Engineer: The target is a DUF1579 domain-containing protein from Pseudomonadota.

Target sequence: MKYPARRLAVALFAIACLSTPAAAQDPARMSFCAYQPRLDDLIGEYTMTVGPSRLSSGGTTIPMPDLQTYRATLALIDGVLVMFTDGAPPVDLHPVGSEEQNWFGRDNVAGIPVLSTDDMETVMDCDVNSLVRLMGTGIGTSQEGQQFEFTVRLFAVADGSLVGGNFWTSGGMTMRQRLVFAKTGG

Starting minibinder: MDFKDVKKLSKEAVEKYGDKLNKNKLFFLLMVALYLATVKEYGKSKESTEKSYDKFVDMLEAIGMNDKEEYIEVFEKMTPEEAFFYLVEKAVE

Analyst: Every structure and binding outcome discussed here is a computational prediction, not a measurement.

Engineer: What does Y35N, in the binder's second helix, do in the first round?

Analyst: It is predicted to stabilize the complex greatly, and it carries forward. Tyr35 lies against target Thr49, Pro52, Leu67 and Arg178 and hydrogen-bonds to the Gly51 backbone. Asn35 keeps the Leu67 contact and hydrogen-bonds to Arg178, while binder Asp58 gains packing and a hydrogen bond with target Thr69. The smaller polar side chain may let the neighboring helix settle closer.

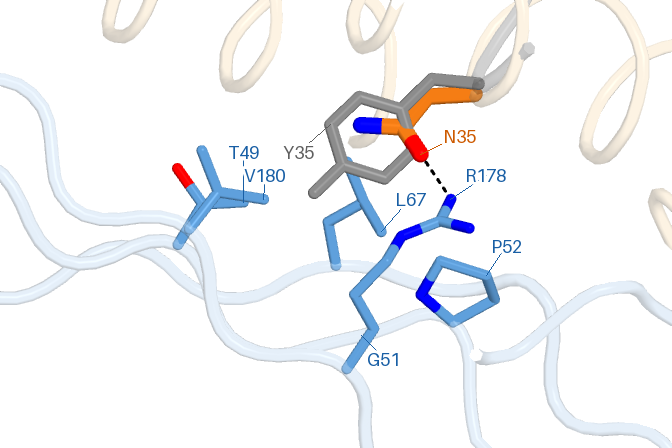
Y35N, with the old side chain in gray, the new one in orange, and target residues including Thr49, Leu67 and Arg178 in blue. Each close-up shows one of several predicted models, with close polar atoms joined by dashes; the text goes by what most predictions agree on, which may be fewer bonds.

Engineer: And N22S, in a binder loop?

Analyst: It scores below the best design so far, so Asn22 stays. Neither residue holds a lasting contact with the target. Binder Asp58 loses its packing against target Thr69, but the contacts offer no direct explanation.

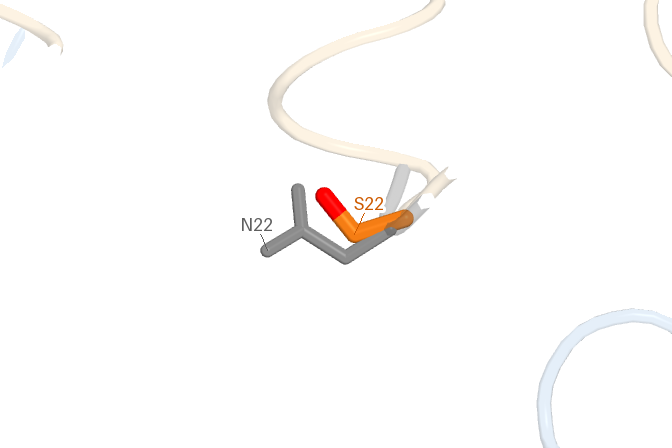
N22S, with no target residue near enough to draw.

Engineer: What about F3H, in the first helix?

Analyst: Predicted affinity is much lower, and Phe3 stays. Its ring rests on target Pro113, Leu115, Asp119 and Val123. The histidine variant cannot be placed reliably, so its contacts are unknown, but a more polar ring probably suits this largely hydrophobic patch poorly.

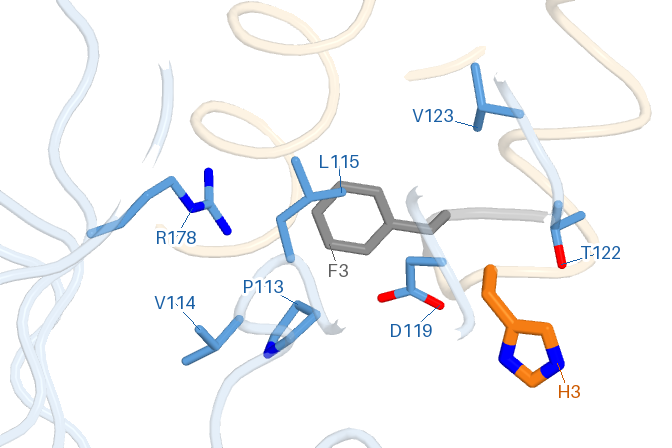
F3H beside target Pro113, Leu115, Asp119 and Val123.

Engineer: How does the loop swap K44I fare?

Analyst: It scores about level with the best design so far and is not kept. Neither lysine nor isoleucine engages the target steadily. Binder Leu34 loses contact with target Pro113 at no evident cost.

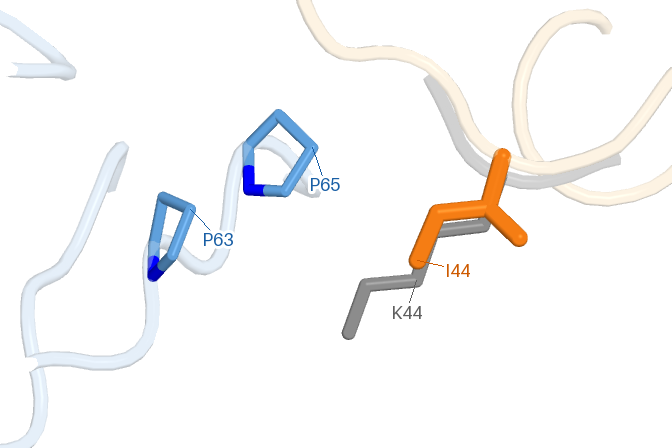
K44I near target Pro63 and Pro65.

Engineer: What happens with K23P, at the start of the second helix?

Analyst: Predicted affinity is essentially unchanged, so Lys23 remains. Lysine lies along target Ala28, Met30 and Phe32, whereas proline only grazes Phe32 and Ala158. Binder Asn24 gains a hydrogen bond to the backbone of target Asp159, which may compensate. Proline is also generally tolerated in a helix's first turn.

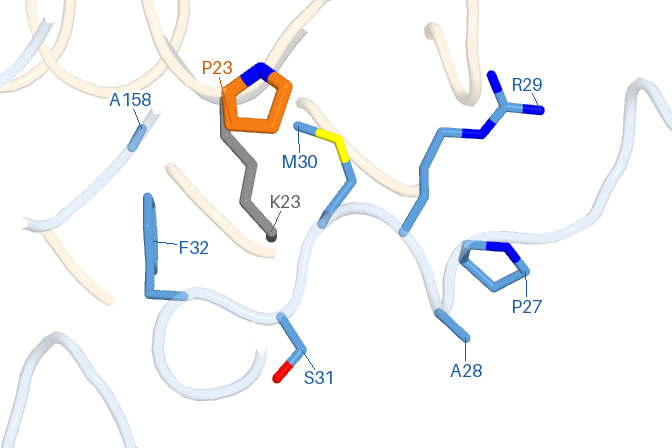
K23P with target Ala28, Met30, Phe32 and Ala158.

Engineer: And V14A, in the first helix?

Analyst: The complex is predicted to be about as stable as before, and Val14 stays. Valine touches target Arg29, while alanine has no steady partner, suggesting that this contact contributes little.

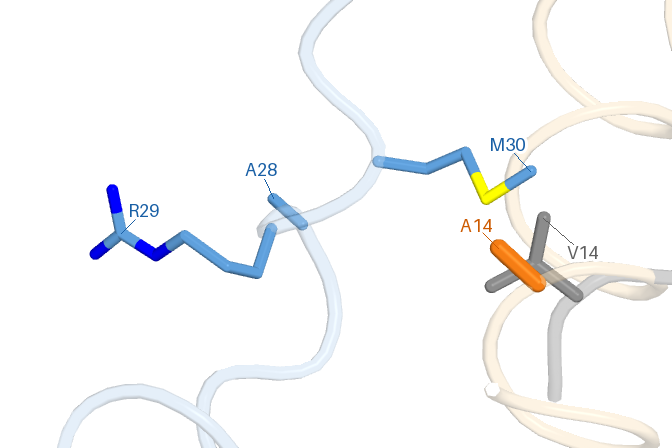
V14A near target Ala28, Arg29 and Met30.

Engineer: What does K7H do in the same helix?

Analyst: It leaves predicted affinity about the same and is not adopted. Lys7 contacts target Thr122 and Asp125, forming a salt bridge with the latter. Histidine touches both without the bridge, and packing is lost between binder Leu34 and target Pro113, and between binder Asp58 and target Thr69. The charge pair appears dispensable.

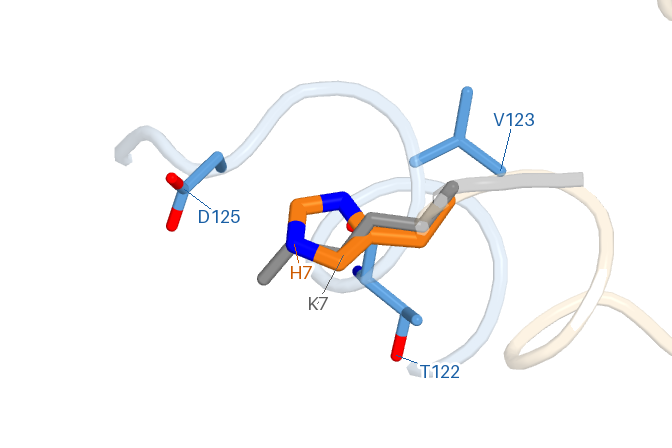
K7H beside target Thr122, Val123 and Asp125.

Engineer: How about F3R?

Analyst: This swap is predicted to destabilize the complex severely and is dropped. Arginine forms a salt bridge with target Asp119 and touches Asp118 and Thr122, but gives up phenylalanine's contacts with Pro113, Leu115 and Val123. Binder Thr38 also loses target Ile112, and binder Asp58 loses target Thr69. A salt bridge seems a poor exchange for that hydrophobic packing.

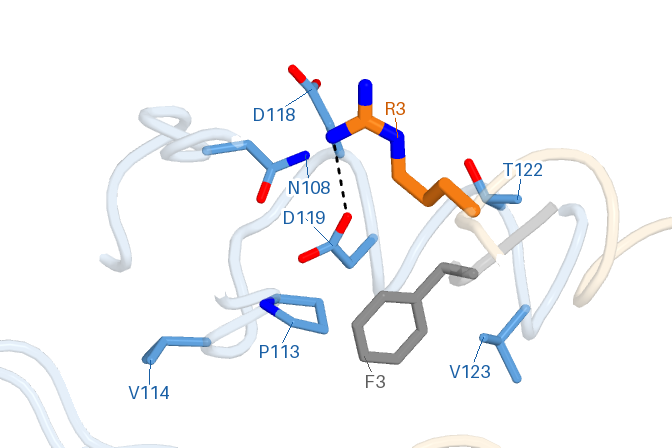
F3R among target Pro113, Asp118, Asp119, Thr122 and Val123.

Engineer: What comes of Y42T, in the second helix?

Analyst: It scores far below the best design so far, so Tyr42 stays. Tyrosine sits against target Pro65, Gly111 and Ile112. No dependable binding arrangement emerges with threonine, which may be too short to span that surface.

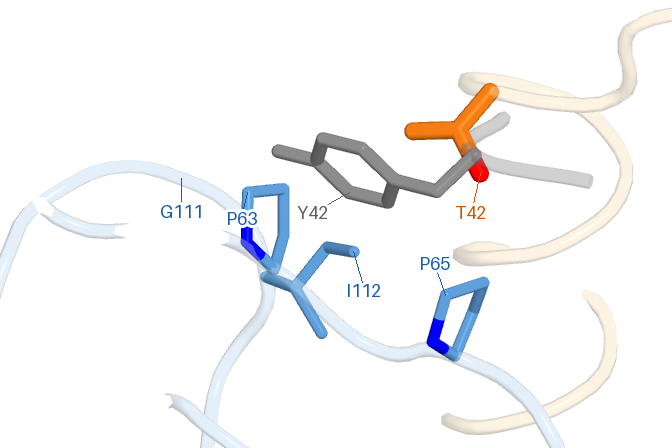
Y42T with target Pro63, Pro65, Gly111 and Ile112.

Engineer: And K7I, back in the first helix?

Analyst: Predicted affinity is far lower, and Lys7 is retained. The variant's placement is uncertain, leaving nothing to compare with lysine's contacts at target Thr122 and Asp125. Histidine also lacks the salt bridge, so that loss alone is an unlikely cause. A greasy, beta-branched residue may suit neither the helix nor these polar neighbors.

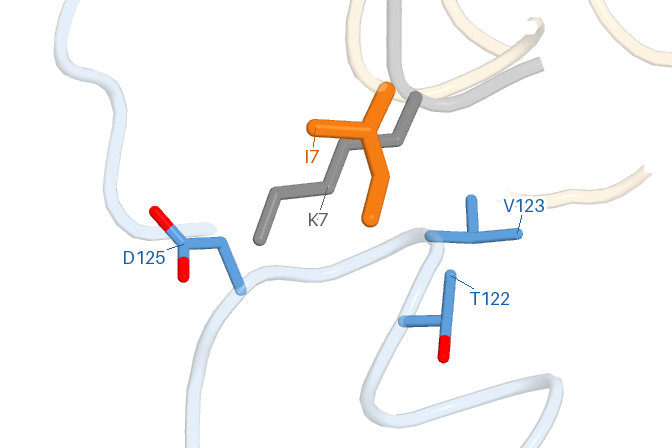
K7I beside target Thr122, Val123 and Asp125.

Engineer: What about M1Y, at the binder's amino terminus?

Analyst: It is predicted to destabilize the complex strongly and is set aside. Met1 only brushes target Pro113, and the tyrosine variant has no trustworthy docked position. So faint a contact does not explain so large an effect.

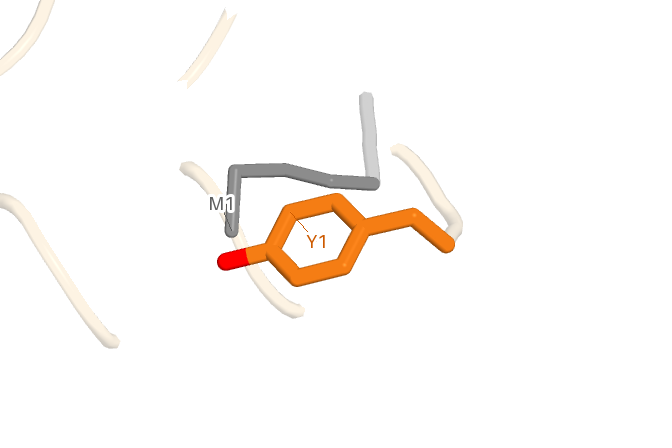
M1Y, with the variant overlaid on the earlier design's pose and no target residue near enough to draw.

Engineer: How does F3K compare?

Analyst: It scores far below the best design so far, and Phe3 stays. Lysine contacts target Asp118 and Thr122 instead of the hydrophobic patch. Other contacts shift, with binder Thr38 moving from target Ile112 to Pro113, and binder Val6 replacing Lys7 against target Thr122. Together with histidine and arginine, this suggests that position 3 needs a nonpolar side chain.

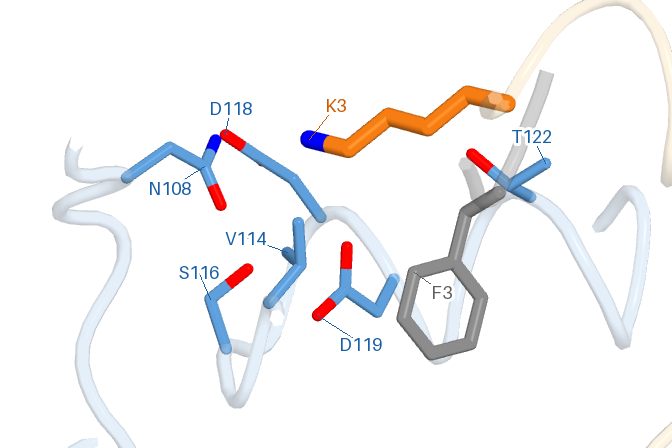
F3K, with the old binder overlaid on the new pose, near target Asp118, Asp119 and Thr122.

Engineer: What does a round with K23Y show?

Analyst: Predicted affinity is lower, so Lys23 remains. Tyrosine keeps target Met30 and Phe32 but trades Ala28 for Ser31. Binder Asn24 switches its hydrogen bond from target Ser161 to the Asp159 backbone, and binder Tyr42 and Asp58 lose packing against target Gly111 and Thr69, respectively. Since proline is tolerated here, the ring's bulk is a likelier cause than the missing lysine.

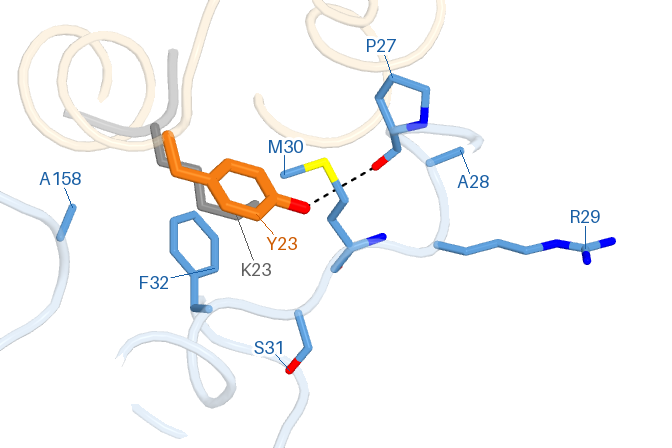
K23Y with target Ala28, Met30, Ser31 and Phe32.

Engineer: And F56L, in the third helix?

Analyst: Predicted affinity is much higher, and the swap joins Y35N in the best design so far. Both side chains contact target Leu67, but with leucine, binder Val39 and Ser52 reach it too, and binder Val14 gains target Ala28. The smaller residue may let the helices close around Leu67. That apparently outweighs losing binder Ser48's hydrogen bond to target Asp66 and some packing by binder Lys7 and Leu34.

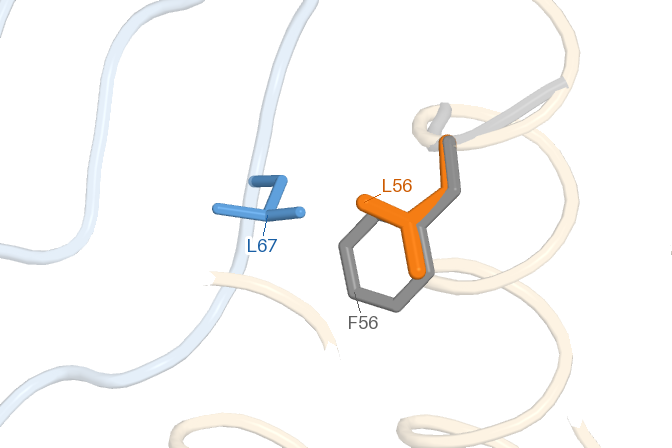
F56L beside target Leu67.

Engineer: What about M59D, further along that helix?

Analyst: It is predicted to destabilize the complex, so Met59 stays. Methionine lies against target Thr49 and Val180, whereas aspartate only hydrogen-bonds to Thr49. Binder Asn24 gains a hydrogen bond to the target's Asp159 backbone, but binder Phe3 loses target Pro113, and binder Val14 loses target Ala28 and Arg29. A short, charged side chain probably cannot replace methionine's nonpolar reach.

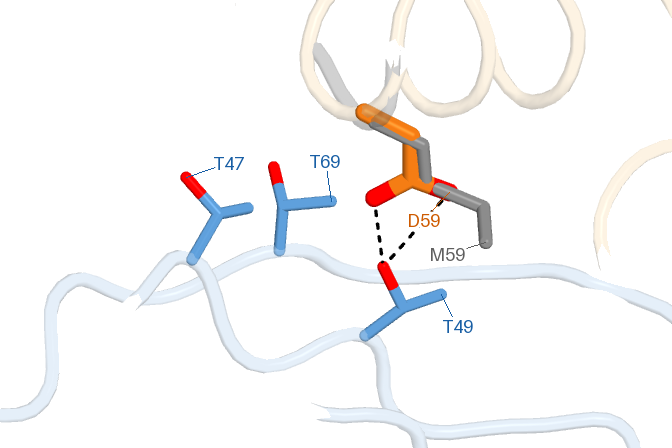
M59D, with the old binder overlaid on the new pose, near target Thr47, Thr49 and Thr69.

Engineer: Which design is best overall?

Analyst: Y35N/F56L, which scores far above the start and has a confidently predicted interface.

Its sequence: MDFKDVKKLSKEAVEKYGDKLNKNKLFFLLMVALNLATVKEYGKSKESTEKSYDKLVDMLEAIGMNDKEEYIEVFEKMTPEEAFFYLVEKAVE

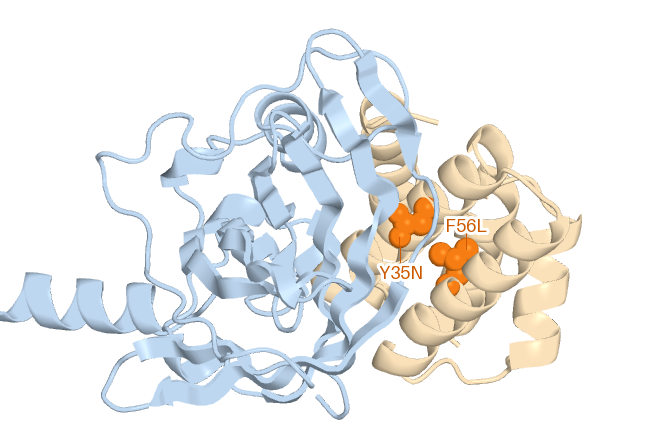
The whole complex, with the target in pale blue, the binder in pale orange and the Y35N/F56L side chains as orange spheres.

Engineer: What does this target want from a binder?

Analyst: The predictions favor a hydrophobic ring at binder position 3 against target Pro113, Leu115 and Val123, tyrosine at 42 against target Pro65 and Ile112, and methionine at 59 reaching target Val180. Around target Leu67, they prefer smaller residues to aromatic ones: leucine at binder position 56, and asparagine at 35, which hydrogen-bonds to target Arg178. Binder Phe27 and Phe28 cover further hydrophobic surface, though no swap tests them.

On the binder, position 7 accepts lysine or histidine, and V14A, K23P and K44I make little difference. The predictions argue against polar or charged residues at 3, isoleucine at 7, tyrosine at 23, threonine at 42 and aspartate at 59. They also favor keeping binder Met1 and Asn22, for reasons the contacts do not reveal.